Scientist: Which surface does the antibody cover on this ferredoxin from Candidatus Woesearchaeota? The target may be one domain of the protein, and numbering runs sequentially along each chain.

Target: MSDKIVDEKFAKWNGIDRLKIKWNPKIDTDKCIGCGMCVTSCGRDVFRFNYESRKAVVQKPYNCLVGCTSCESWCVAKAISFPDKEYVRDIIKKDGLAAKSVQEVNSNKSKYEVEK

Starting antibody Fv: VH: DVQLQESGPSLVKPSQTLSLTCSVTGDSITSGFWSWIRKFPGNRLEYMGYVASSGRTYYNPSLKSRISITRDTSKNQYYLDLNSVTTEDTATYYCANDGFDYWGQGTLVTVSA VL: DIVLTQSPATLSVTPGNSVSLSCRASQSVYVHLHWYQQKSHESPRLLIKFASILESGIPSRFSGSGSGTDFTLSINSVETEDFGMYFCQQDGYLPETFGGGTKLEIK

Structure prediction before any mutation:
């Protein structure tokens, strides 16, 4: 059911249900020039192309990596908008994710230690 | 518990600017996109536009540059200005968050001489 | 702009019976179609998001289906509190647009 707006492999972010996190691009249709840069370059399959209107569309908004804004930088027409990244920092603080990461790093030296 | 509340005048004269405030409590407006929607007599709803916390905006082309949506993150408020109003702008104005799962109560604005 | 056409404009029903409300989009919006209820003097209330996902706190008698251009809101065993206006809304394209509404009223 939800697989139409998020792929299963992206359905959780740091243990949080991705559908509970309001992070996704929006495309201003009037500004979009139909170049397809966001469609071809997003590695998370967030965008598709409408061949009748010749515009990019957001189809799987929750495939977008939480905090990612790369497609905004690629959009020469400046048609793409995102929420403020402070929202993501607020989630990290509220859910104690930084403390959980400290524990994970400290407990798994062999996995995370710099290579030599 | 997110709450949105519209405030502003209920009567505006033609050719003036309609100005409304949306006050947000229970969440920071640094999250998501913050929208204005209006409902005309006869139950027609029109999406007016949004502001992101970065200040980036989108405006419905139907409003033809008459619209401005701004925000003040220190007050946790965002604003609607609609210039050069006519009687056709008489409507109930709503503020809403991204995804429209939270709406303000709505405020009726009448444009009349 | 994407036009959403809702039918019927008015639907009369006896409580306990089931109903279906239709929304048709002028072009595909995939699953980016949402349903709202609005009672007199109240704000819209989100019922169904992304065509078929029930919003938290909404009774399970509400369900949604469809993809592309044709969408349905179903109410199984209508209760008296369900009477009011129902709107569909798309956000697959900006500007987001709303349907003209279906009034659900007691028969």
């Amino acid at each position: 059911m939800s697989d139409k707006i998020v792929d299963e492999k992206f359905a959780k972010w740091n243990g949080i249900d991705r559908l509970k996190i309001k992070w996704n691009p929006k495309i201003d249709t009037d500004k979009c020039i139909g170049c397809g840069m966001c469609v071809t370059s997003c590695g998370r399959d967030v965008f598709r192309f409408n061949y009748e209107s010749r515009k990019a569309v957001v189809q799987k908004p929750y495939n977008c990596l939480v905090g990612c804004t790369s497609c905004e930088s690629w959009c020469v027409a400046k048609a793409i908008s995102f929420p403020d990244k402070e929202y993501v920092r607020d989630i990290i603080k509220k859910d104690g994710l930084a403390a959980k990461s400290v524990q994970e790093v400290n407990s798994n030296k062999s996995k995370y230690e710099v290579e030599k | 518990d997110v709450q949105l509340q519209e405030s502003g005048p209920s009567l505006v004269k033609p050719s003036q600017t309609l100005s409304l405030t949306c006050s947000v409590t229970g969440d920071s407006i640094t999250s998501g996109f913050w929208s204005w929607i209006r409902k005309f007599p006869g139950n027609r709803l029109e999406y007016m536009g949004y502001v992101a916390s970065s200040g980036r905006t989108y405006y419905n082309p139907s409003l033809k540059s008459r619209i401005s949506i701004t925000r003040d993150t220190s007050k946790n408020q965002y604003y609607l200005d609609l210039n050069s109003v006519t009687t056709e702008d008489t409507a109930t104005y709503y503020c809403a968050n991204d995804g429209f799962d939270y709406w303000g109560q709505g405020t009726l604005v009448t444009v009349s001489a | 702009d994407i036009v959403l056409t809702q039918s019927p404009a008015t639907l009369s029903v006896t409580p306990g019976n089931s109903v279906s409300l239709s929304c048709r989009a002028s072009q595909s919006v995939y699953v980016h179609l949402h349903w709202y209820q609005q009672k007199s003097h109240e704000s819209p209330r989100l019922l169904i998001k992304f065509a078929s996902i029930l919003e938290s706190g909404i009774p399970s008698r509400f369900s949604g289906s469809g993809s592309g251009t044709d969408f349905t809101l179903s109410i199984n065993s209508v209760e008296t509190e369900d009477f009011g206006m129902y709107f569909c809304q798309q956000d697959g394209y900006l500007p987001e647009t709303f349907g003209g509404g279906t009034k659900l009223e007691i028969k």

Colleague: The heavy chain covers the target's Lys22, Lys26 and the stretch from Ser81 to Asp84. The light chain covers its N-terminus and Val57 to Tyr62, and both reach the loop around Asp28. All structures and binding effects here come from prediction, not laboratory measurement.

Scientist: Take light-chain leucine 94 to tyrosine. This CDR-L3 leucine rests against target Ile27 and Asp28, and its backbone hydrogen-bonds to Thr29. Would the mutant bind more weakly or more strongly than the starting design, our running best?

Colleague: Much more weakly, the prediction says. No reliable binding arrangement emerges, perhaps because the ring is too bulky beside that target loop.

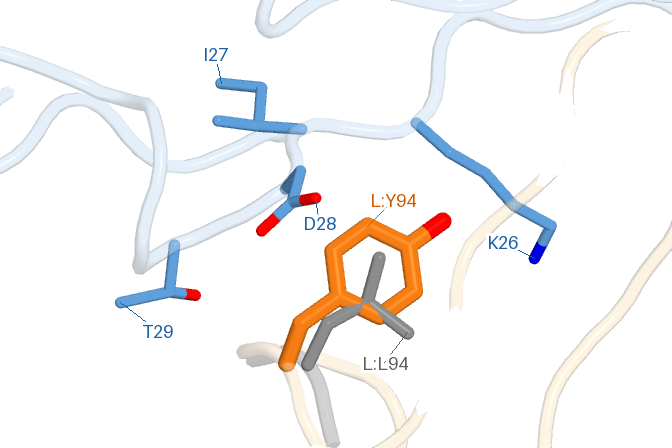
Light-chain leucine 94 to tyrosine, overlaid on the earlier pose near target Lys26 to Thr29, with the old side chain gray, the new one orange and target residues blue. Only one of the repeated predictions is pictured each time, with dashes for its possible hydrogen bonds; only those that persist from model to model count as bonds in the text.

Scientist: Heavy-chain Tyr58, in CDR-H2, lies against target Asp28. Verdict on tyrosine 58 to phenylalanine?

Colleague: Predicted neutral, so the tyrosine stays. Phenylalanine makes the same contact, suggesting the hydroxyl adds little.

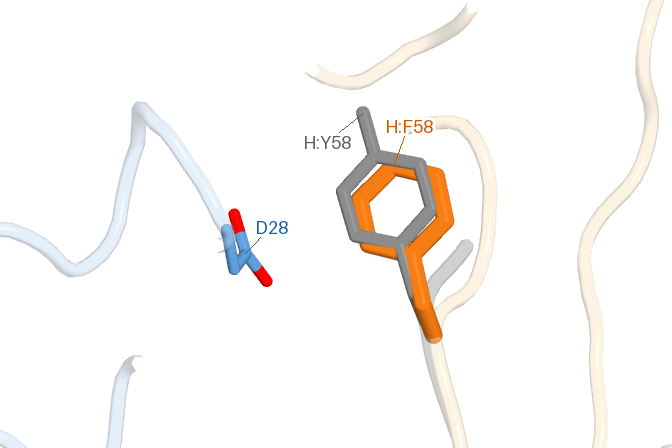
Heavy-chain tyrosine 58 to phenylalanine, beside target Asp28.

Scientist: Heavy-chain Gly32, in CDR-H1, just grazes target Pro83. Would you expect glycine 32 to phenylalanine to destabilise the complex?

Colleague: No, predicted stability is about the same, and the mutation is set aside. The ring reaches target Lys22, apparently for no net benefit.

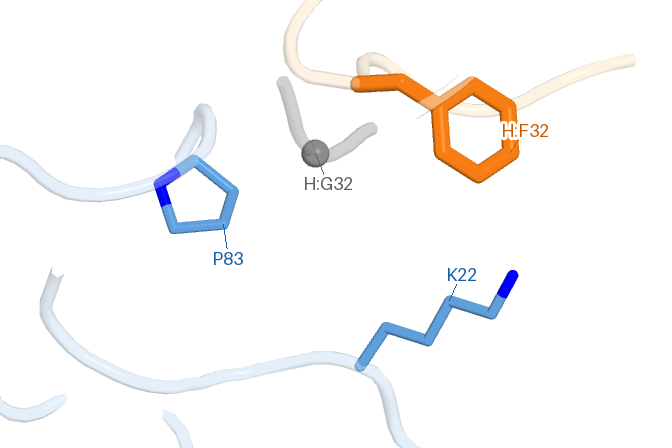
Heavy-chain glycine 32 to phenylalanine, with target Lys22 and Pro83.

Scientist: Now heavy-chain phenylalanine 33 to isoleucine with light-chain serine 52 to arginine. The CDR-H1 ring sits against target Lys26, Ser81, Phe82 and Pro83, and the CDR-L2 serine touches Met1. Weaker or stronger than the running best?

Colleague: Far weaker in the model, with no convincing placement on the target. Isoleucine may cover the ring's patch poorly, or arginine may crowd the N-terminus; this mutant can't tell us which.

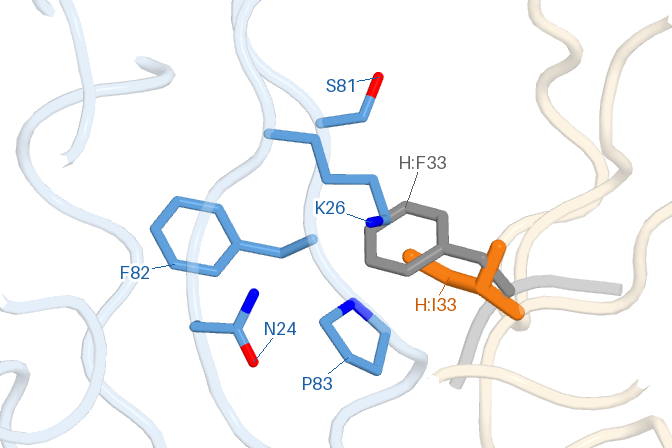
Heavy-chain phenylalanine 33 to isoleucine, overlaid on the earlier pose near target Lys26 and Ser81 to Pro83.

Scientist: Your verdict on light-chain serine 52 to leucine alone, at that same contact with target Met1?

Colleague: Predicted to be severely detrimental, again without a dependable pose. Both larger residues tried here appear in failing mutants, so I infer that a small one suits the spot. The previous loss therefore can't be pinned on the heavy-chain isoleucine.

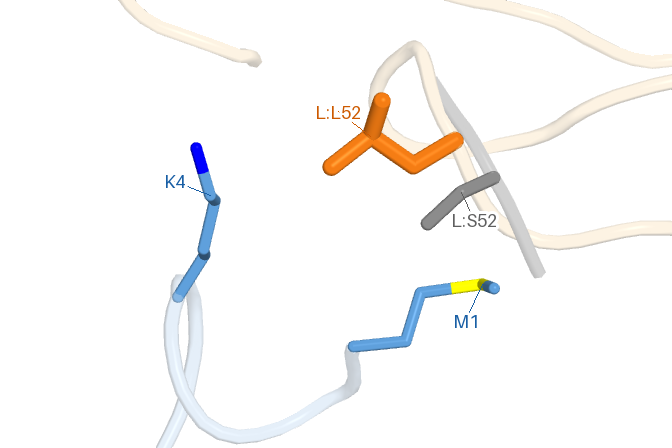
Light-chain serine 52 to leucine, near target Met1 and Lys4.

Scientist: Heavy-chain Asp101, in CDR-H3, forms a salt bridge with target Lys22. Would aspartate 101 to tyrosine destabilise the complex?

Colleague: No, stability likely stays level, and we keep the aspartate. Tyrosine leans on Lys22 instead. Hydrogen bonds from the heavy-chain Asp98 backbone to Lys22 and from light-chain His32 to the target Val58 backbone also disappear. Either these interactions matter little or the ring compensates.

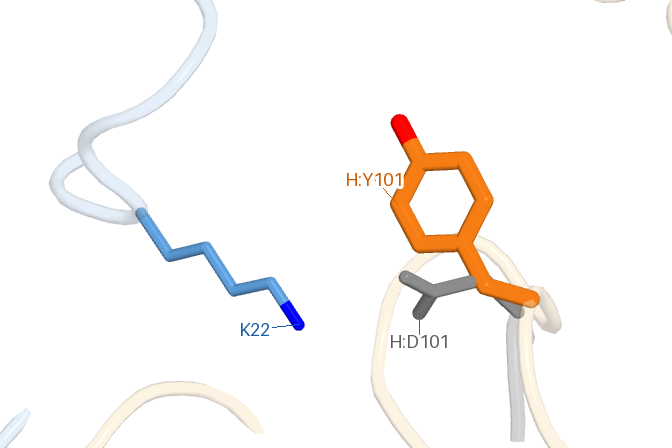
Heavy-chain aspartate 101 to tyrosine, beside target Lys22.

Scientist: Consider heavy-chain alanine 52 to glutamine with light-chain histidine 32 to methionine. The CDR-H2 alanine brushes target Phe82. The CDR-L1 histidine contacts Gln59 and Pro61 and hydrogen-bonds to the backbone of Val58 and Gln59. Would binding weaken or strengthen?

Colleague: Weaken, most likely, so both are dropped. Methionine keeps the packing but loses the hydrogen bonds. Glutamine bonds to the target Phe82 backbone, and heavy-chain Ser53 gains a backbone hydrogen bond to Asp84, but heavy-chain Tyr50 loses its contact with Lys26. The losses may outweigh the gains, though neither mutation is isolated.

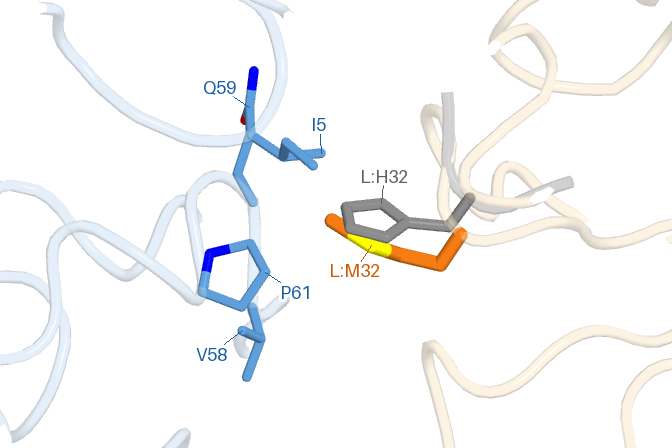
Light-chain histidine 32 to methionine, with target Ile5, Val58, Gln59 and Pro61.

Scientist: Light-chain Gly92, in CDR-L3, has no consistent contact with the target. Verdict on glycine 92 to serine?

Colleague: Beneficial, by the prediction, and this becomes the running best. Serine only skims target Val57, which hardly explains the gain. It may steady the loop, since it allows fewer backbone shapes than glycine.

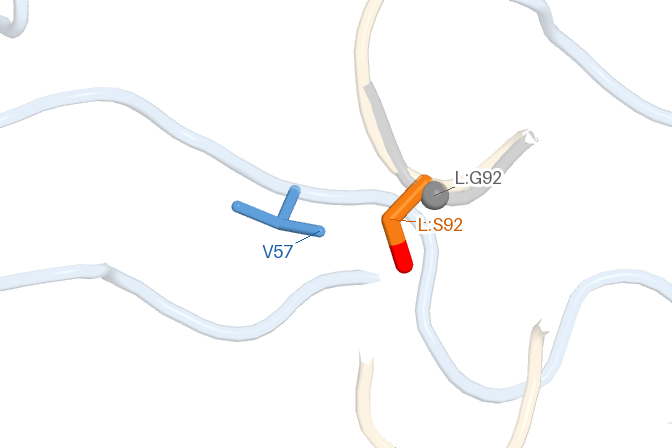
Light-chain glycine 92 to serine, near target Val57.

Scientist: Heavy-chain Ser28, in CDR-H1, also lacks a stable target contact. Do you expect serine 28 to arginine to destabilise the complex?

Colleague: No, computed stability hardly moves, so the running best stands. Arginine forms a salt bridge with target Asp90, but an ion pair at the rim may barely repay the water it displaces.

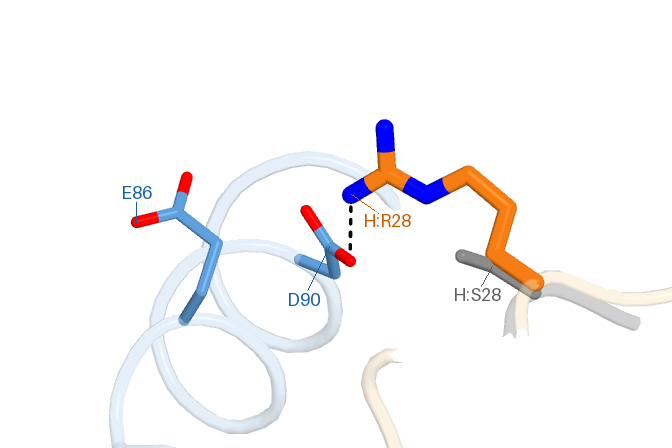
Heavy-chain serine 28 to arginine, with target Glu86 and Asp90.

Scientist: Heavy-chain Asp98, in CDR-H3, pairs with target Lys26, and its backbone hydrogen-bonds to Lys22. Would the aspartate 98 to asparagine mutant bind more weakly or more strongly?

Colleague: Far more weakly, by the model, which finds no trustworthy pose. Asparagine has nearly the same shape, so the negative charge facing Lys26 is probably what matters.

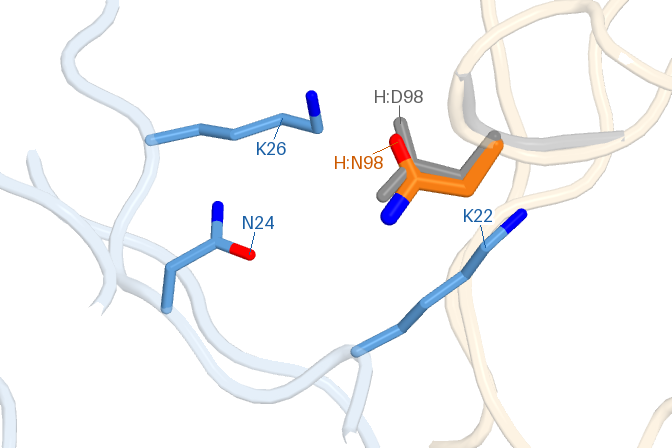
Heavy-chain aspartate 98 to asparagine, overlaid on the earlier pose near target Lys22, Asn24 and Lys26.

Scientist: What's the verdict on heavy-chain serine 28 to arginine together with heavy-chain serine 54 to arginine? The first serine has no regular partner; the second, in CDR-H2, hydrogen-bonds to the target Phe82 backbone.

Colleague: Predicted beneficial, and both join the running best. Heavy-chain Arg28 forms salt bridges with target Glu86 and Asp90, and heavy-chain Arg54 with Glu72. Heavy-chain Thr30 and Ser53 gain backbone-to-backbone hydrogen bonds with target Asp84 and Phe82 respectively, and heavy-chain Tyr50 settles against Ser81. Positive charge plausibly suits this acidic flank. Since the position 28 mutation is neutral alone, the gain seems to come from position 54 or the combination.

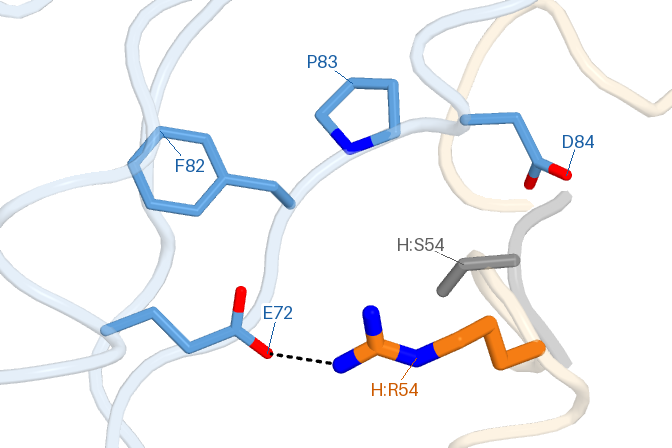
Heavy-chain serine 54 to arginine, with target Glu72 and Phe82 to Asp84.

Scientist: Back to heavy-chain Gly32 and its slight contact with target Pro83. Would glycine 32 to serine destabilise the complex?

Colleague: No, the complex is likely stabilised, and the serine is carried forward. It still only grazes Pro83, so contacts don't explain this. A small side chain might firm up the loop, whereas phenylalanine's bulk might offset that benefit.

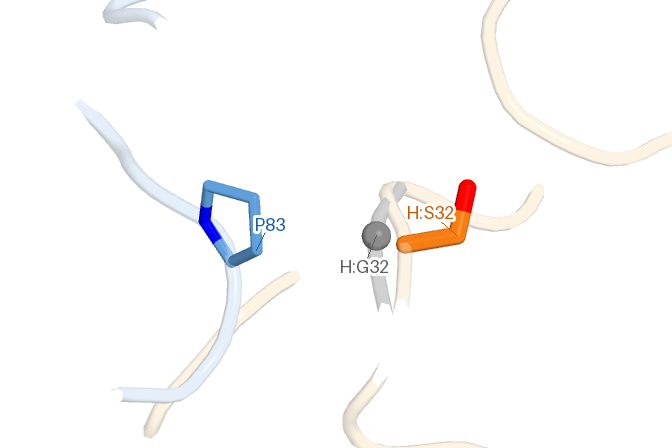
Heavy-chain glycine 32 to serine, beside target Pro83.

Scientist: Light-chain Tyr30, in CDR-L1, lies on target Lys4 and Gln59 and hydrogen-bonds to the Lys4 backbone. Is tyrosine 30 to methionine weaker or stronger than the running best?

Colleague: Probably neither; predicted binding is roughly equal, and the tyrosine remains. Methionine gives up Lys4 and contacts target Val57 and Gln59. Light-chain Phe50 picks up target Pro61, while light-chain His32 stops packing against Gln59. It looks like an even trade.

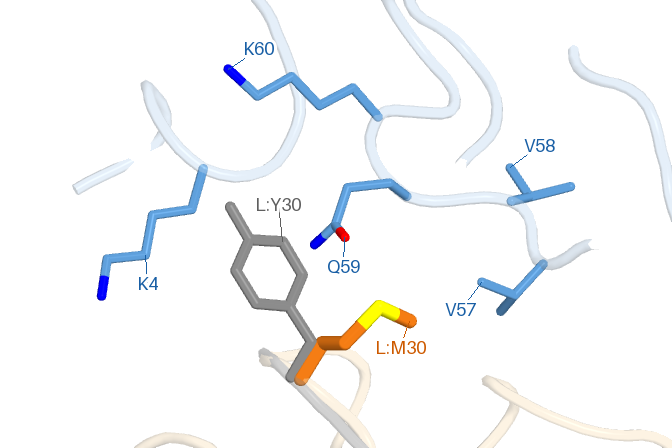
Light-chain tyrosine 30 to methionine, with target Lys4 and Val57 to Lys60.

Scientist: Light-chain Phe50, in CDR-L2, nestles against target Ile5 and Tyr62. Verdict on phenylalanine 50 to tyrosine?

Colleague: Neutral in the prediction, so it isn't adopted. The ring keeps both contacts and adds a hydrogen bond to Tyr62, which may merely replace one with water.

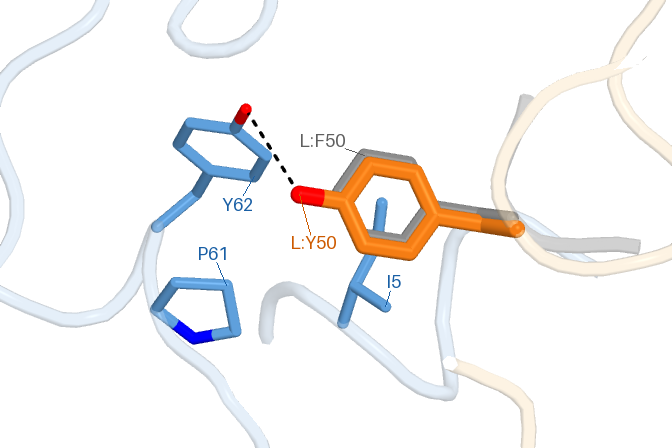
Light-chain phenylalanine 50 to tyrosine, with target Ile5, Pro61 and Tyr62.

Scientist: Heavy-chain Arg54 now pairs with target Glu72. Would you expect arginine 54 to lysine to destabilise things?

Colleague: No, modelled stability is about unchanged, and arginine stays. Lysine preserves the salt bridge, so nothing here seems to require arginine's particular shape.

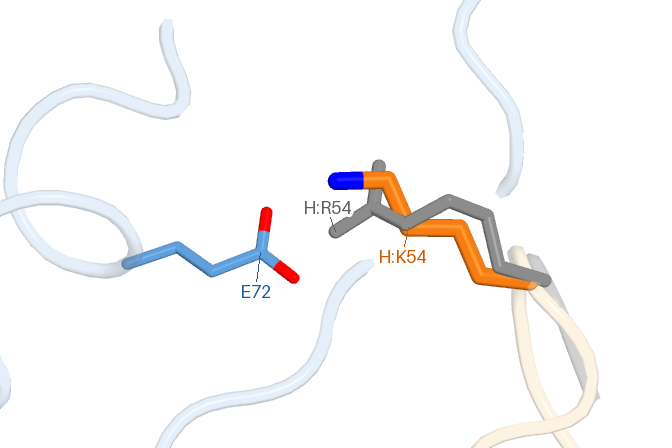
Heavy-chain arginine 54 to lysine, beside target Glu72.

Scientist: Take heavy-chain arginine 54 to valine with light-chain leucine 94 to aspartate. The arginine bridges to target Glu72, and the leucine's backbone hydrogen-bonds to Thr29. Weaker binding, or stronger?

Colleague: Roughly equal, as computed, so neither is kept. Valine loses the bridge and just brushes target Asp84. Aspartate packs against Thr29 and hydrogen-bonds to it, backbone included, but sits near the like-charged Asp28. Heavy-chain Tyr50 leaves target Ser81, and light-chain Glu96 loses a salt bridge with Lys26. Gains may cancel losses, but the position 54 bridge seems dispensable here, and light-chain position 94 appears to accept a compact residue more readily than tyrosine.

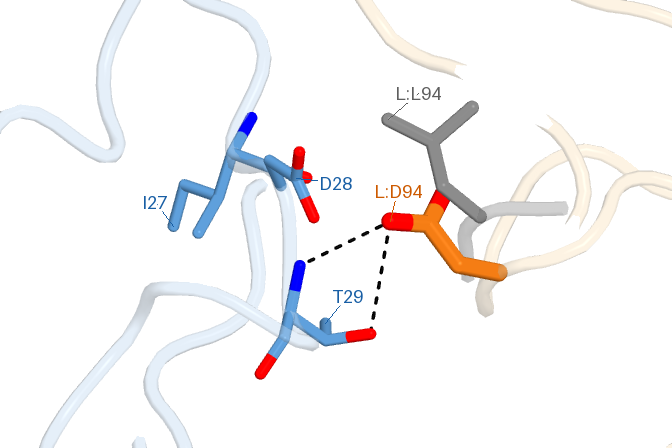
Light-chain leucine 94 to aspartate, with target Ile27, Asp28 and Thr29.

Scientist: And the verdict on heavy-chain phenylalanine 33 to proline with heavy-chain aspartate 98 to arginine? The ring covers target Lys26 and Ser81 to Pro83; the aspartate pairs with Lys26 and bonds to Lys22 through its backbone.

Colleague: Strongly detrimental in the prediction, with no credible pose, so both are rejected. Arginine would point positive charge at Lys26, where even neutral asparagine fares badly. Proline removes the ring and could distort the loop, but its share is unknown.

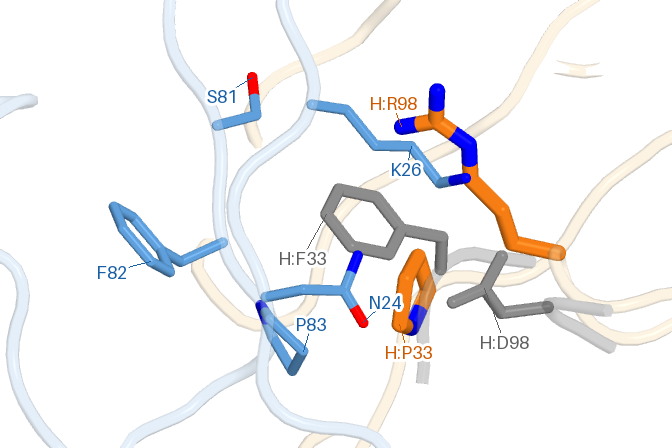
Heavy-chain phenylalanine 33 to proline and aspartate 98 to arginine, overlaid on the earlier pose near target Asn24, Lys26 and Ser81 to Pro83.

Scientist: Which design comes out best overall?

Colleague: The one combining light-chain glycine 92 to serine with heavy-chain serine 28 to arginine, serine 54 to arginine and glycine 32 to serine. It is predicted to bind far better than the start, with a confidently modelled interface.

Final design: VH: DVQLQESGPSLVKPSQTLSLTCSVTGDRITSSFWSWIRKFPGNRLEYMGYVASRGRTYYNPSLKSRISITRDTSKNQYYLDLNSVTTEDTATYYCANDGFDYWGQGTLVTVSA VL: DIVLTQSPATLSVTPGNSVSLSCRASQSVYVHLHWYQQKSHESPRLLIKFASILESGIPSRFSGSGSGTDFTLSINSVETEDFGMYFCQQDSYLPETFGGGTKLEIK

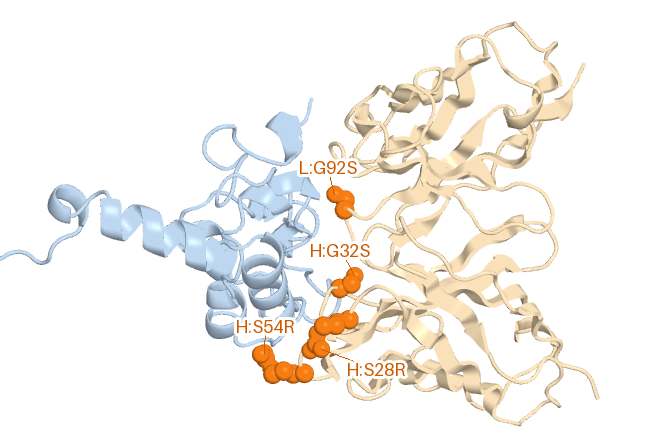
The final complex, with the target pale blue, the antibody pale orange and side chains that differ from the start as orange spheres.

Scientist: So what does this target want from a binder?

Colleague: The predictions favor an acidic residue at heavy-chain position 98, facing target Lys26. That lysine also meets light-chain Glu96 and the rings of heavy-chain Phe33 and Tyr50. Heavy-chain Phe33 looks worth keeping, as does light-chain His32 against the target Gln59 backbone, though neither is mutated alone.

They favor serine over glycine at heavy-chain 32 and light-chain 92, and the arginine pair at heavy-chain 28 and 54 along the acidic flank, with lysine equally acceptable at 54. Either phenylalanine or tyrosine serves at heavy-chain 58 and light-chain 50, and heavy-chain 101 and light-chain 30 also tolerate change.

They disfavor neutralising or reversing the charge at heavy-chain 98, enlarging light-chain Ser52 beside the target's N-terminus, and putting a bulky ring at light-chain 94.